# Side-chain changes in a minibinder against a bacterial GRAM domain-containing protein

This site on a bacterial GRAM domain-containing protein poses a mixed chemical problem. A binder must cover hydrophobic loop residues while accommodating the charged and polar groups of the adjoining strands.

Target sequence: MKHEMLPDEKVIDTWTILYETPKGGKYNGKLTVTSKRLLYDAKFDVSSKGLIEEALFIKWGSEDFVVIPKDRIKEVEVAKSFFSKKVVLTLDNGSKHTFNYGMLNIDPVANAIMKK

Starting binder, 77 residues: DDDFLKSLSKEELKKLIRAAKKIRKYLLKKIYYLRRLKDDDDDDDDDTKKEIDKIIAIHLQFSSIIDDLISEYKRQQ

Predicted complex (target, then binder):
Amino acid sequence: MKHEMLPDEKVIDTWTILYETPKGGKYNGKLTVTSKRLLYDAKFDVSSKGLIEEALFIKWGSEDFVVIPKDRIKEVEVAKSFFSKKVVLTLDNGSKHTFNYGMLNIDPVANAIMKK
Amino acid sequence: DDDFLKSLSKEELKKLIRAAKKIRKYLLKKIYYLRRLKDDDDDDDDDTKKEIDKIIAIHLQFSSIIDDLISEYKRQQ
Repeated sequence: MKHEMLPDEKVIDTWTILYETPKGGKYNGKLTVTSKRLLYDAKFDVSSKGLIEEALFIKWGSEDFVVIPKDRIKEVEVAKSFFSKKVVLTLDNGSKHTFNYGMLNIDPVANAIMKK
Repeated sequence: DDDFLKSLSKEELKKLIRAAKKIRKYLLKKIYYLRRLKDDDDDDDDDTKKEIDKIIAIHLQFSSIIDDLISEYKRQQ
């Protein structure tokens, strides 16, 4: 990822994590959380249908960074089940963005998102 | 093919869900095992970190596949 840092912006941490868009898209990629933003670099599109036989729906969004400024985040909700550890972000426009860490511990991700 | 999941019987979906969950659980164990090995090291092995990231990505792909299989199983009920 070659995303330019803002003035006084510092990287906090980076994770390989699923991103679920407000429109139902799913991506497997890399989330970088900084002091000011979330930067998501989608490695490939993980289609919601027939994925075992339908790898042809995998899309590289090489120019498709998702940039979420922290000051646009109105609510951070941690949702944990045994099989799915997620953080759900509600932005000021009402859209919901989900980062799903599968069965791994989501707490460090959620803490980094909330850290300034 | 989007229609592939819809072409499966409930019994076939159940078997695939069970198999995929077993694979995901194995991948999770491997992630934690490799993380323990990395923590005992001087961190002079970048290949271990890269391997862990690859296995995390595969485990996440199985998580997504399992969600789709479960959604179709519920739709058929």

All structures and effects described here are computed predictions, untested by experiment. At the start, binder helix 2 lies against target F83, M103 and L104, while helix 3 crosses the strands. Each mutant is compared with the parent, meaning the best design so far.

## R to Q at position 24

If Q24 is engineered into this binder, the target is predicted to find it a tighter partner. In helix 2, R24 rests against target F83 and M103. Q24 keeps the M103 contact, and binder K21 takes over at F83. A shorter, neutral side chain may suit this hydrophobic patch. The mutant becomes the parent.

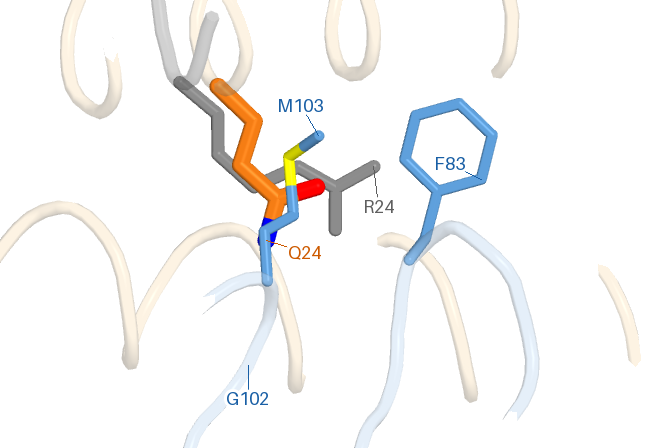
R to Q at position 24, with the old side chain gray, the new one orange, and target F83, G102 and M103 blue. Each close-up shows one of several predicted models, with close polar atoms joined by dashes; the discussion ignores those that don't recur across predictions.

## S to T at position 63 and D to E at position 67

Bottom line on this pair: improved predicted binding. In helix 3, S63 hardly reaches the target, whereas T63 meets target L18 and G102. E67 stays near the like charge of target E20, but the longer acid adds a salt bridge to target K86, hydrogen bonds to S84 and N100, and contact with F83. Binder Q24 also gains a hydrogen bond to the target F83 backbone. Neither change can be credited separately, and both are carried forward.

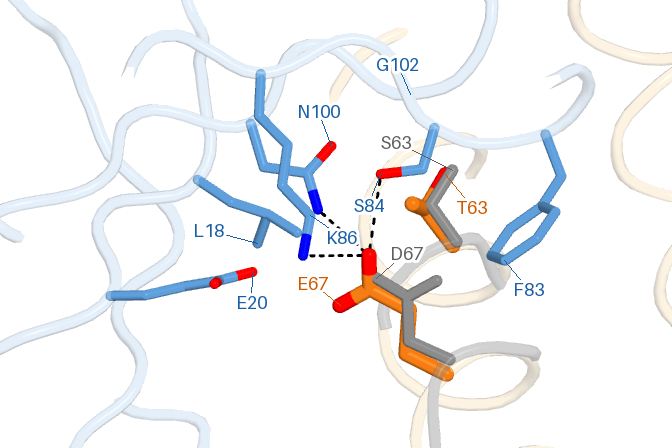
New T63 and E67 beside target L18, F83, S84, K86 and N100.

## L to Y at position 28 and I to K at position 56

This mutant looks like a worse binder than the parent in the model. Y28 still covers target M103 and L104, and K56 retains target T16 and L104. K56 also hydrogen-bonds to target Y101, while binder R35 loses its bond there. A charge in this largely nonpolar spot may be costly, though the changes are not separated.

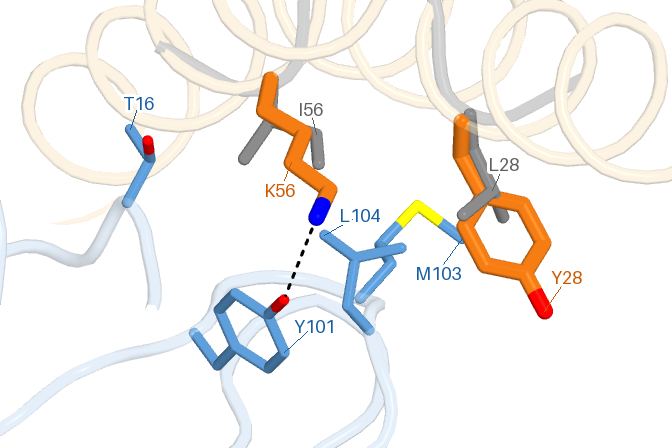
New Y28 and K56 near target T16, Y101, M103 and L104, with the parent overlaid.

## E to I at position 67

Our model suggests that I67 hinders recognition of the target. The salt bridge to target K86 and hydrogen bonds to S84 and N100 vanish, as does the bond from binder S64 to target K26. A hydrocarbon is probably a poor substitute for an acid near these lysines.

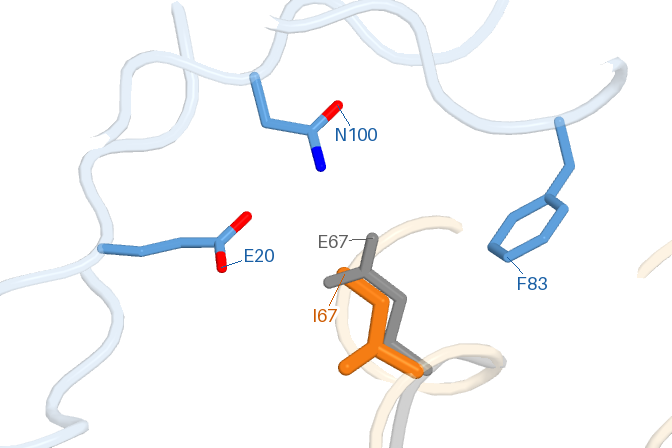
E to I at position 67 near target E20, F83 and N100, with the parent overlaid.

## H to W at position 59 and T to Q at position 63

Relative to the parent, this mutant is predicted to bind far worse. W59 spreads over target Y101 through L104 but gives up the histidine's hydrogen bond to the M103 backbone. Q63 bonds to the target F83 backbone, while binder Q24 loses that interaction. Either larger side chain may disturb the fit against the loops.

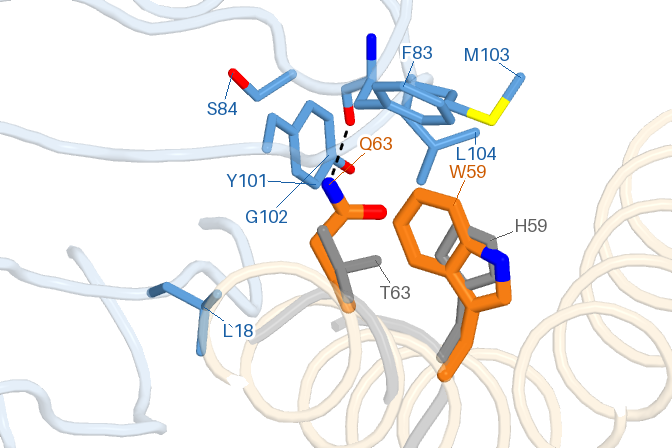
New W59 and Q63 near target L18, F83 and Y101 through L104, with the parent overlaid.

## E to A at position 67 and I to K at position 70

With these changes, the target is expected to find the binder a looser partner. A67 cannot make the glutamate's polar contacts, and K70 abandons target F83, which I70 covers. The loss of the acid, of hydrophobic cover or of both could be responsible.

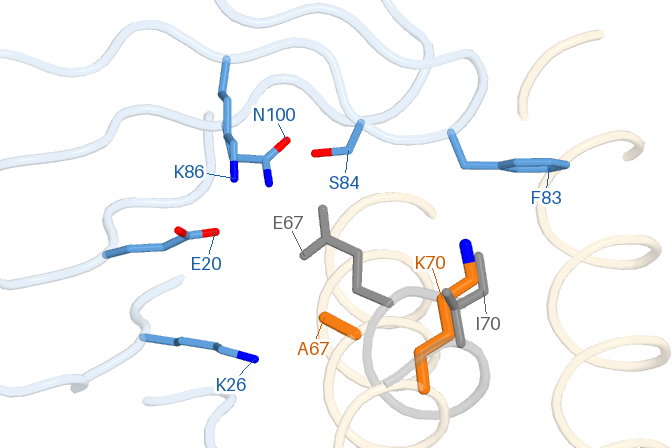
New A67 and K70 with target K26, F83, K86 and N100.

## Y to L at position 32 and E to D at position 67

Bottom line on this pair: predicted binding is essentially unaffected, and the parent stays. L32 only grazes target L104, on which Y32 rests. D67 remains near target E20 but loses the contacts to F83, S84, K86 and N100. This tolerance suggests that negative charge at position 67 matters more than those particular bonds.

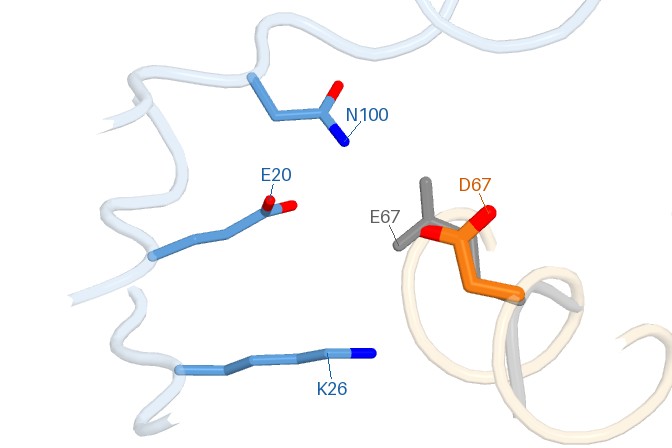
E to D at position 67 near target E20, K26 and N100, with the parent overlaid.

## R to K at position 35 and E to H at position 67

The modelled mutant looks like a far worse binder than the parent. K35 drops the hydrogen bond to target Y101, and H67 trades the glutamate's network for a glancing contact with target K26. Binder Q24 and I66 also leave target F83. Removing the acid is a plausible cause, but this pair does not isolate it.

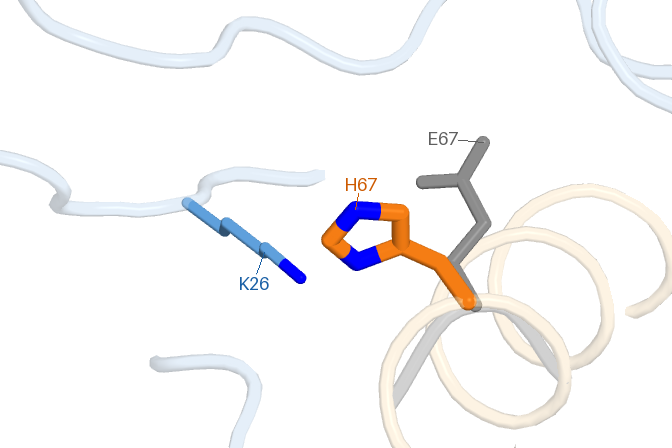
E to H at position 67 near target K26, with the parent overlaid.

## Q to I at position 24 and A to V at position 57

Our model suggests that these changes do not appreciably affect recognition. I24 keeps contact with target F83 and M103 but loses the backbone hydrogen bond. V57 preserves the backbone bond to target N28 and adds packing against N28 and F44. The effects may be small or may cancel, and neither change is kept.

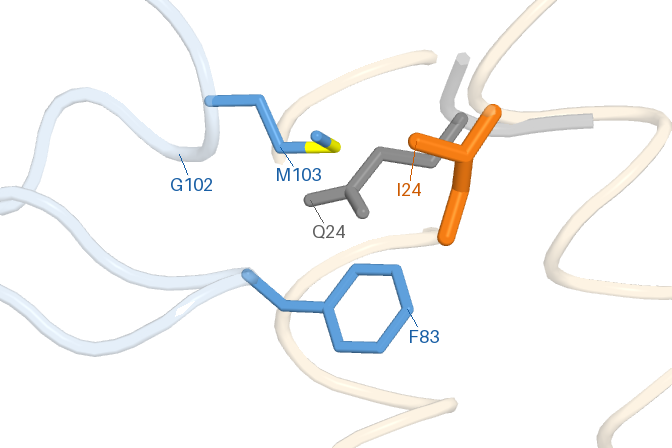
Q to I at position 24 beside target F83, G102 and M103.

## R to K at position 35

Relative to the parent, this mutant is expected to bind about the same, and it is not adopted. K35 makes no lasting contact, so the arginine's hydrogen bond to target Y101 appears dispensable. This points to H67 as the main liability in the earlier pair.

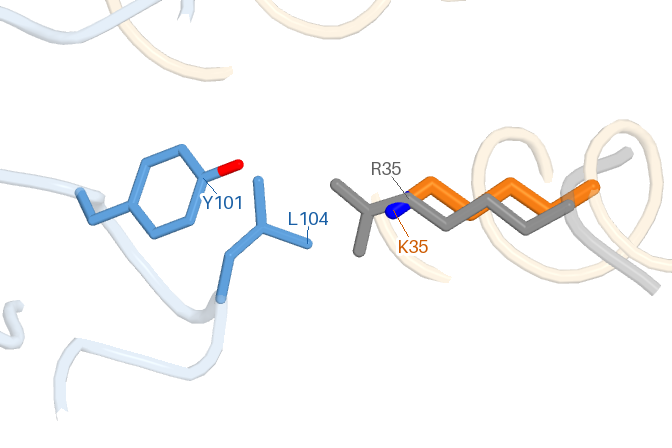
R to K at position 35 near target Y101 and L104.

## L to S at position 28 and I to Y at position 31

If both changes enter helix 2, the target is predicted to find a roughly unchanged partner. S28 keeps target M103 but releases L104, which Y31 contacts just as I31 does. This stretch seems tolerant of different side-chain sizes. The parent stays.

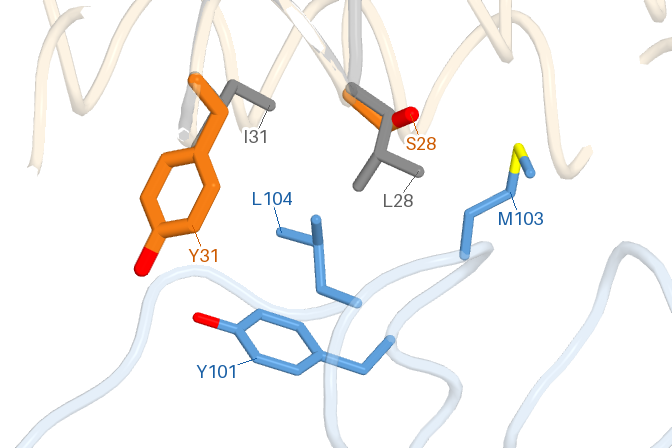
New S28 and Y31 near target Y101, M103 and L104, with the parent overlaid.

## L to A at position 28 and I to L at position 56

Bottom line on this pair: computed binding is about the same, so neither change is kept. Both positions lose target L104. However, A28 retains target M103, L56 meets target T16 and Y101, and binder D53 gains a hydrogen bond to T16, which may compensate.

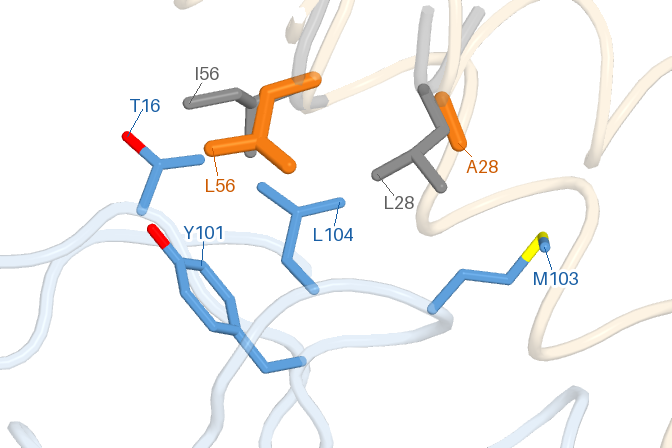
New A28 and L56 with target T16, Y101, M103 and L104.

## D to P at position 2 and L to Y at position 28

This mutant looks like a better binder in the model and becomes the parent. Position 2, in helix 1, has no stable target contact before or after. Y28 covers target M103 and L104 as leucine does, while binder Y32 leaves L104. These contacts do not explain the gain or assign it to either change. The result does suggest that K56 was the problem in the earlier Y28 mutant.

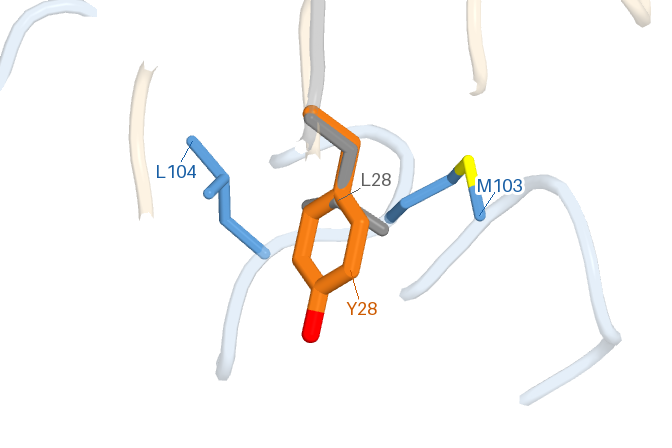
L to Y at position 28 against target M103 and L104, with the previous parent overlaid.

## K to Y at position 54 and E to Y at position 67

Our model suggests that these tyrosines hinder recognition of the target. Y54 loses the lysine's marginal contact with target D45 and V46. Y67 touches target F83 and hydrogen-bonds to S84, but cannot form this parent's salt bridges to target K26 and K86. The missing charge is the likelier cause.

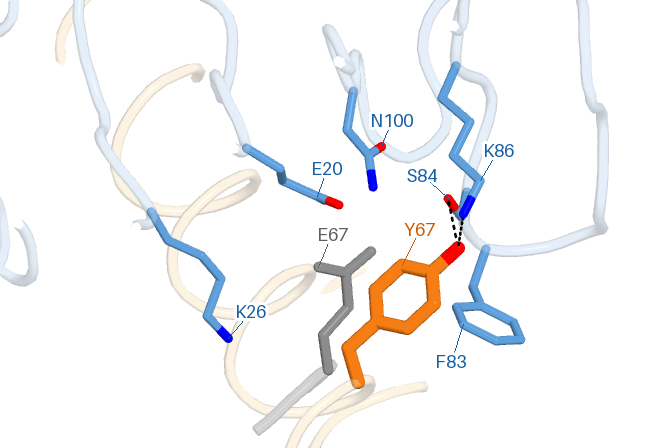
E to Y at position 67 among target K26, F83, S84 and K86.

## D to S at position 1 and E to Q at position 12

Relative to the parent, this mutant is predicted to bind about equally well. Neither the terminal residue nor position 12 in helix 2 engages the target steadily, before or after, so these acids appear unimportant to recognition. The parent is retained.

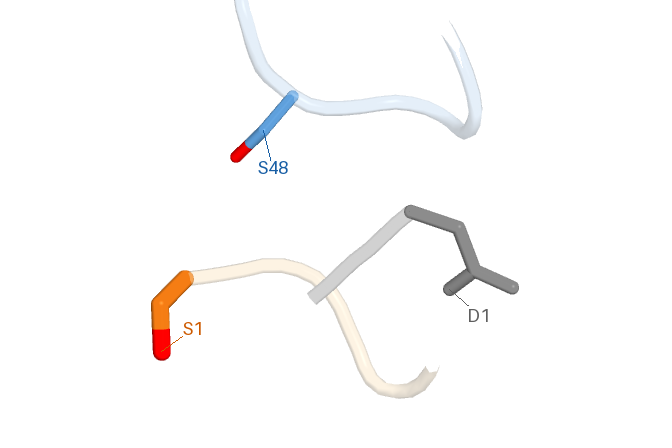
D to S at position 1 with target S48 and the parent overlaid.

## E to Y at position 67

If Y67 is introduced alone, the target is predicted to find the binder a far looser partner. The ring merely leans on target K26, and the glutamate's salt bridges and hydrogen bonds disappear. This isolates the damage to position 67. Why the tyrosine sits differently and costs less alongside Y54 is unclear.

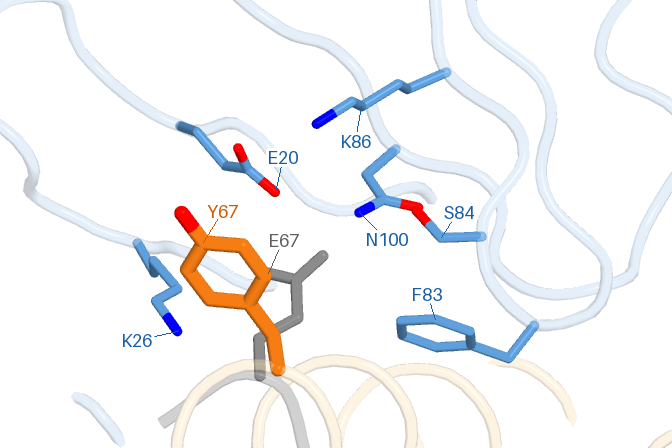
E to Y at position 67 with target K26, F83, K86 and N100.

## I to H at position 31 and E to R at position 67

Bottom line on this pair: far poorer predicted binding. In the parent, I31 touches target L104 and E67 pairs with target K26 and K86. The mutant cannot be placed reliably, so its contacts are unknown. Repulsion between R67 and those lysines is plausible, though H31 may contribute.

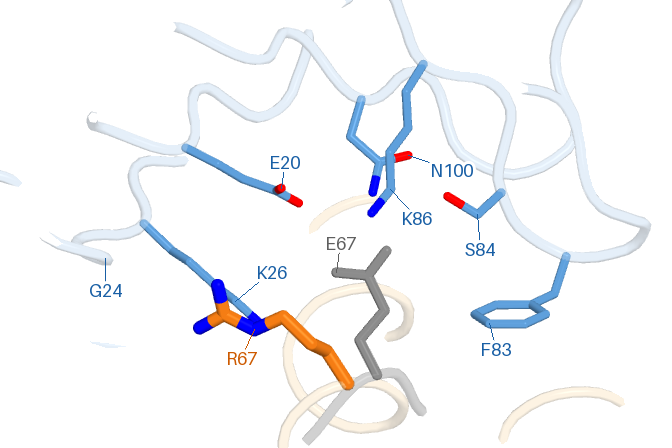
E to R at position 67, laid onto the parent's pose near target E20, K26 and K86.

## K to R at position 25 and E to K at position 67

This mutant looks like a far worse binder than the parent in the prediction. Binder K25 originally contacts target M103, but the new binding mode is too uncertain to interpret. Since R25 conserves charge, the reversal at position 67 is the stronger suspect.

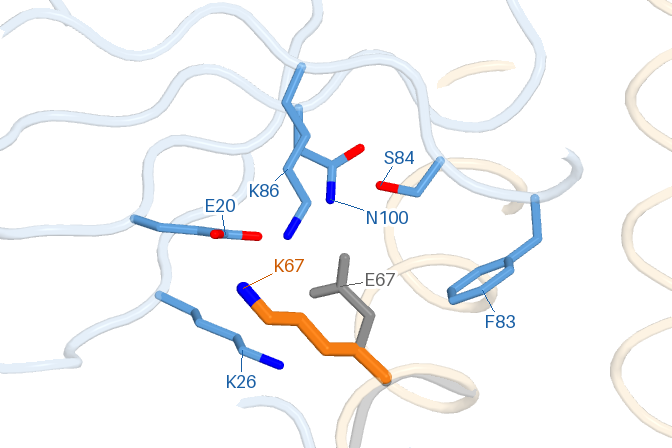
E to K at position 67, laid onto the parent's pose near target E20, K26 and K86.

## The final design and the target's preferences

The best design carries P2, Q24, Y28, T63 and E67. It is predicted to bind far better than the starting binder, with a confidently modelled interface.

Final sequence: DPDFLKSLSKEELKKLIRAAKKIQKYLYKKIYYLRRLKDDDDDDDDDTKKEIDKIIAIHLQFTSIIEDLISEYKRQQ

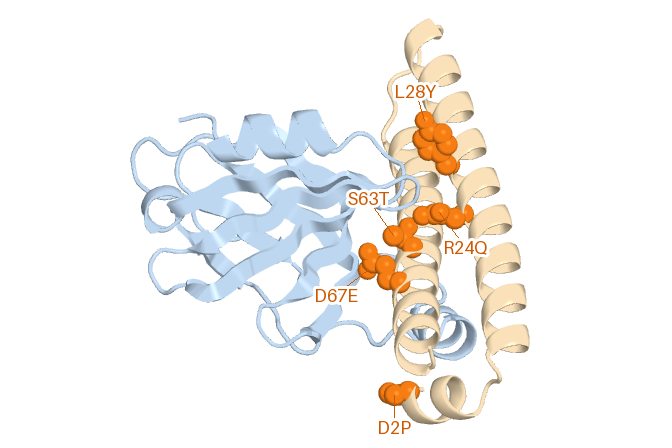
The final complex, with the target pale blue, the binder pale orange and the changed side chains as orange spheres.

The predictions most clearly favor an acid at binder position 67, near target K26 and K86. Glutamate makes the fullest contacts, although aspartate is tolerated in one pairing. Elsewhere on helix 3, the favored design uses T63 against target L18 and G102, H59 for a bond to the target M103 backbone, and an aliphatic residue at position 56. Binder L60 and D68 supply hydrophobic packing and a salt bridge, but neither is varied.

On helix 2, the predictions favor a neutral residue at position 24 beside target F83 and M103. Y28 is favored in combination with P2, while positions 28, 31, 32 and 35 all accept some substitution. The changes to avoid are neutral or positive residues at position 67 and, on the less direct evidence of paired changes, lysine at 56 or 70 and added bulk at 59 and 63 together.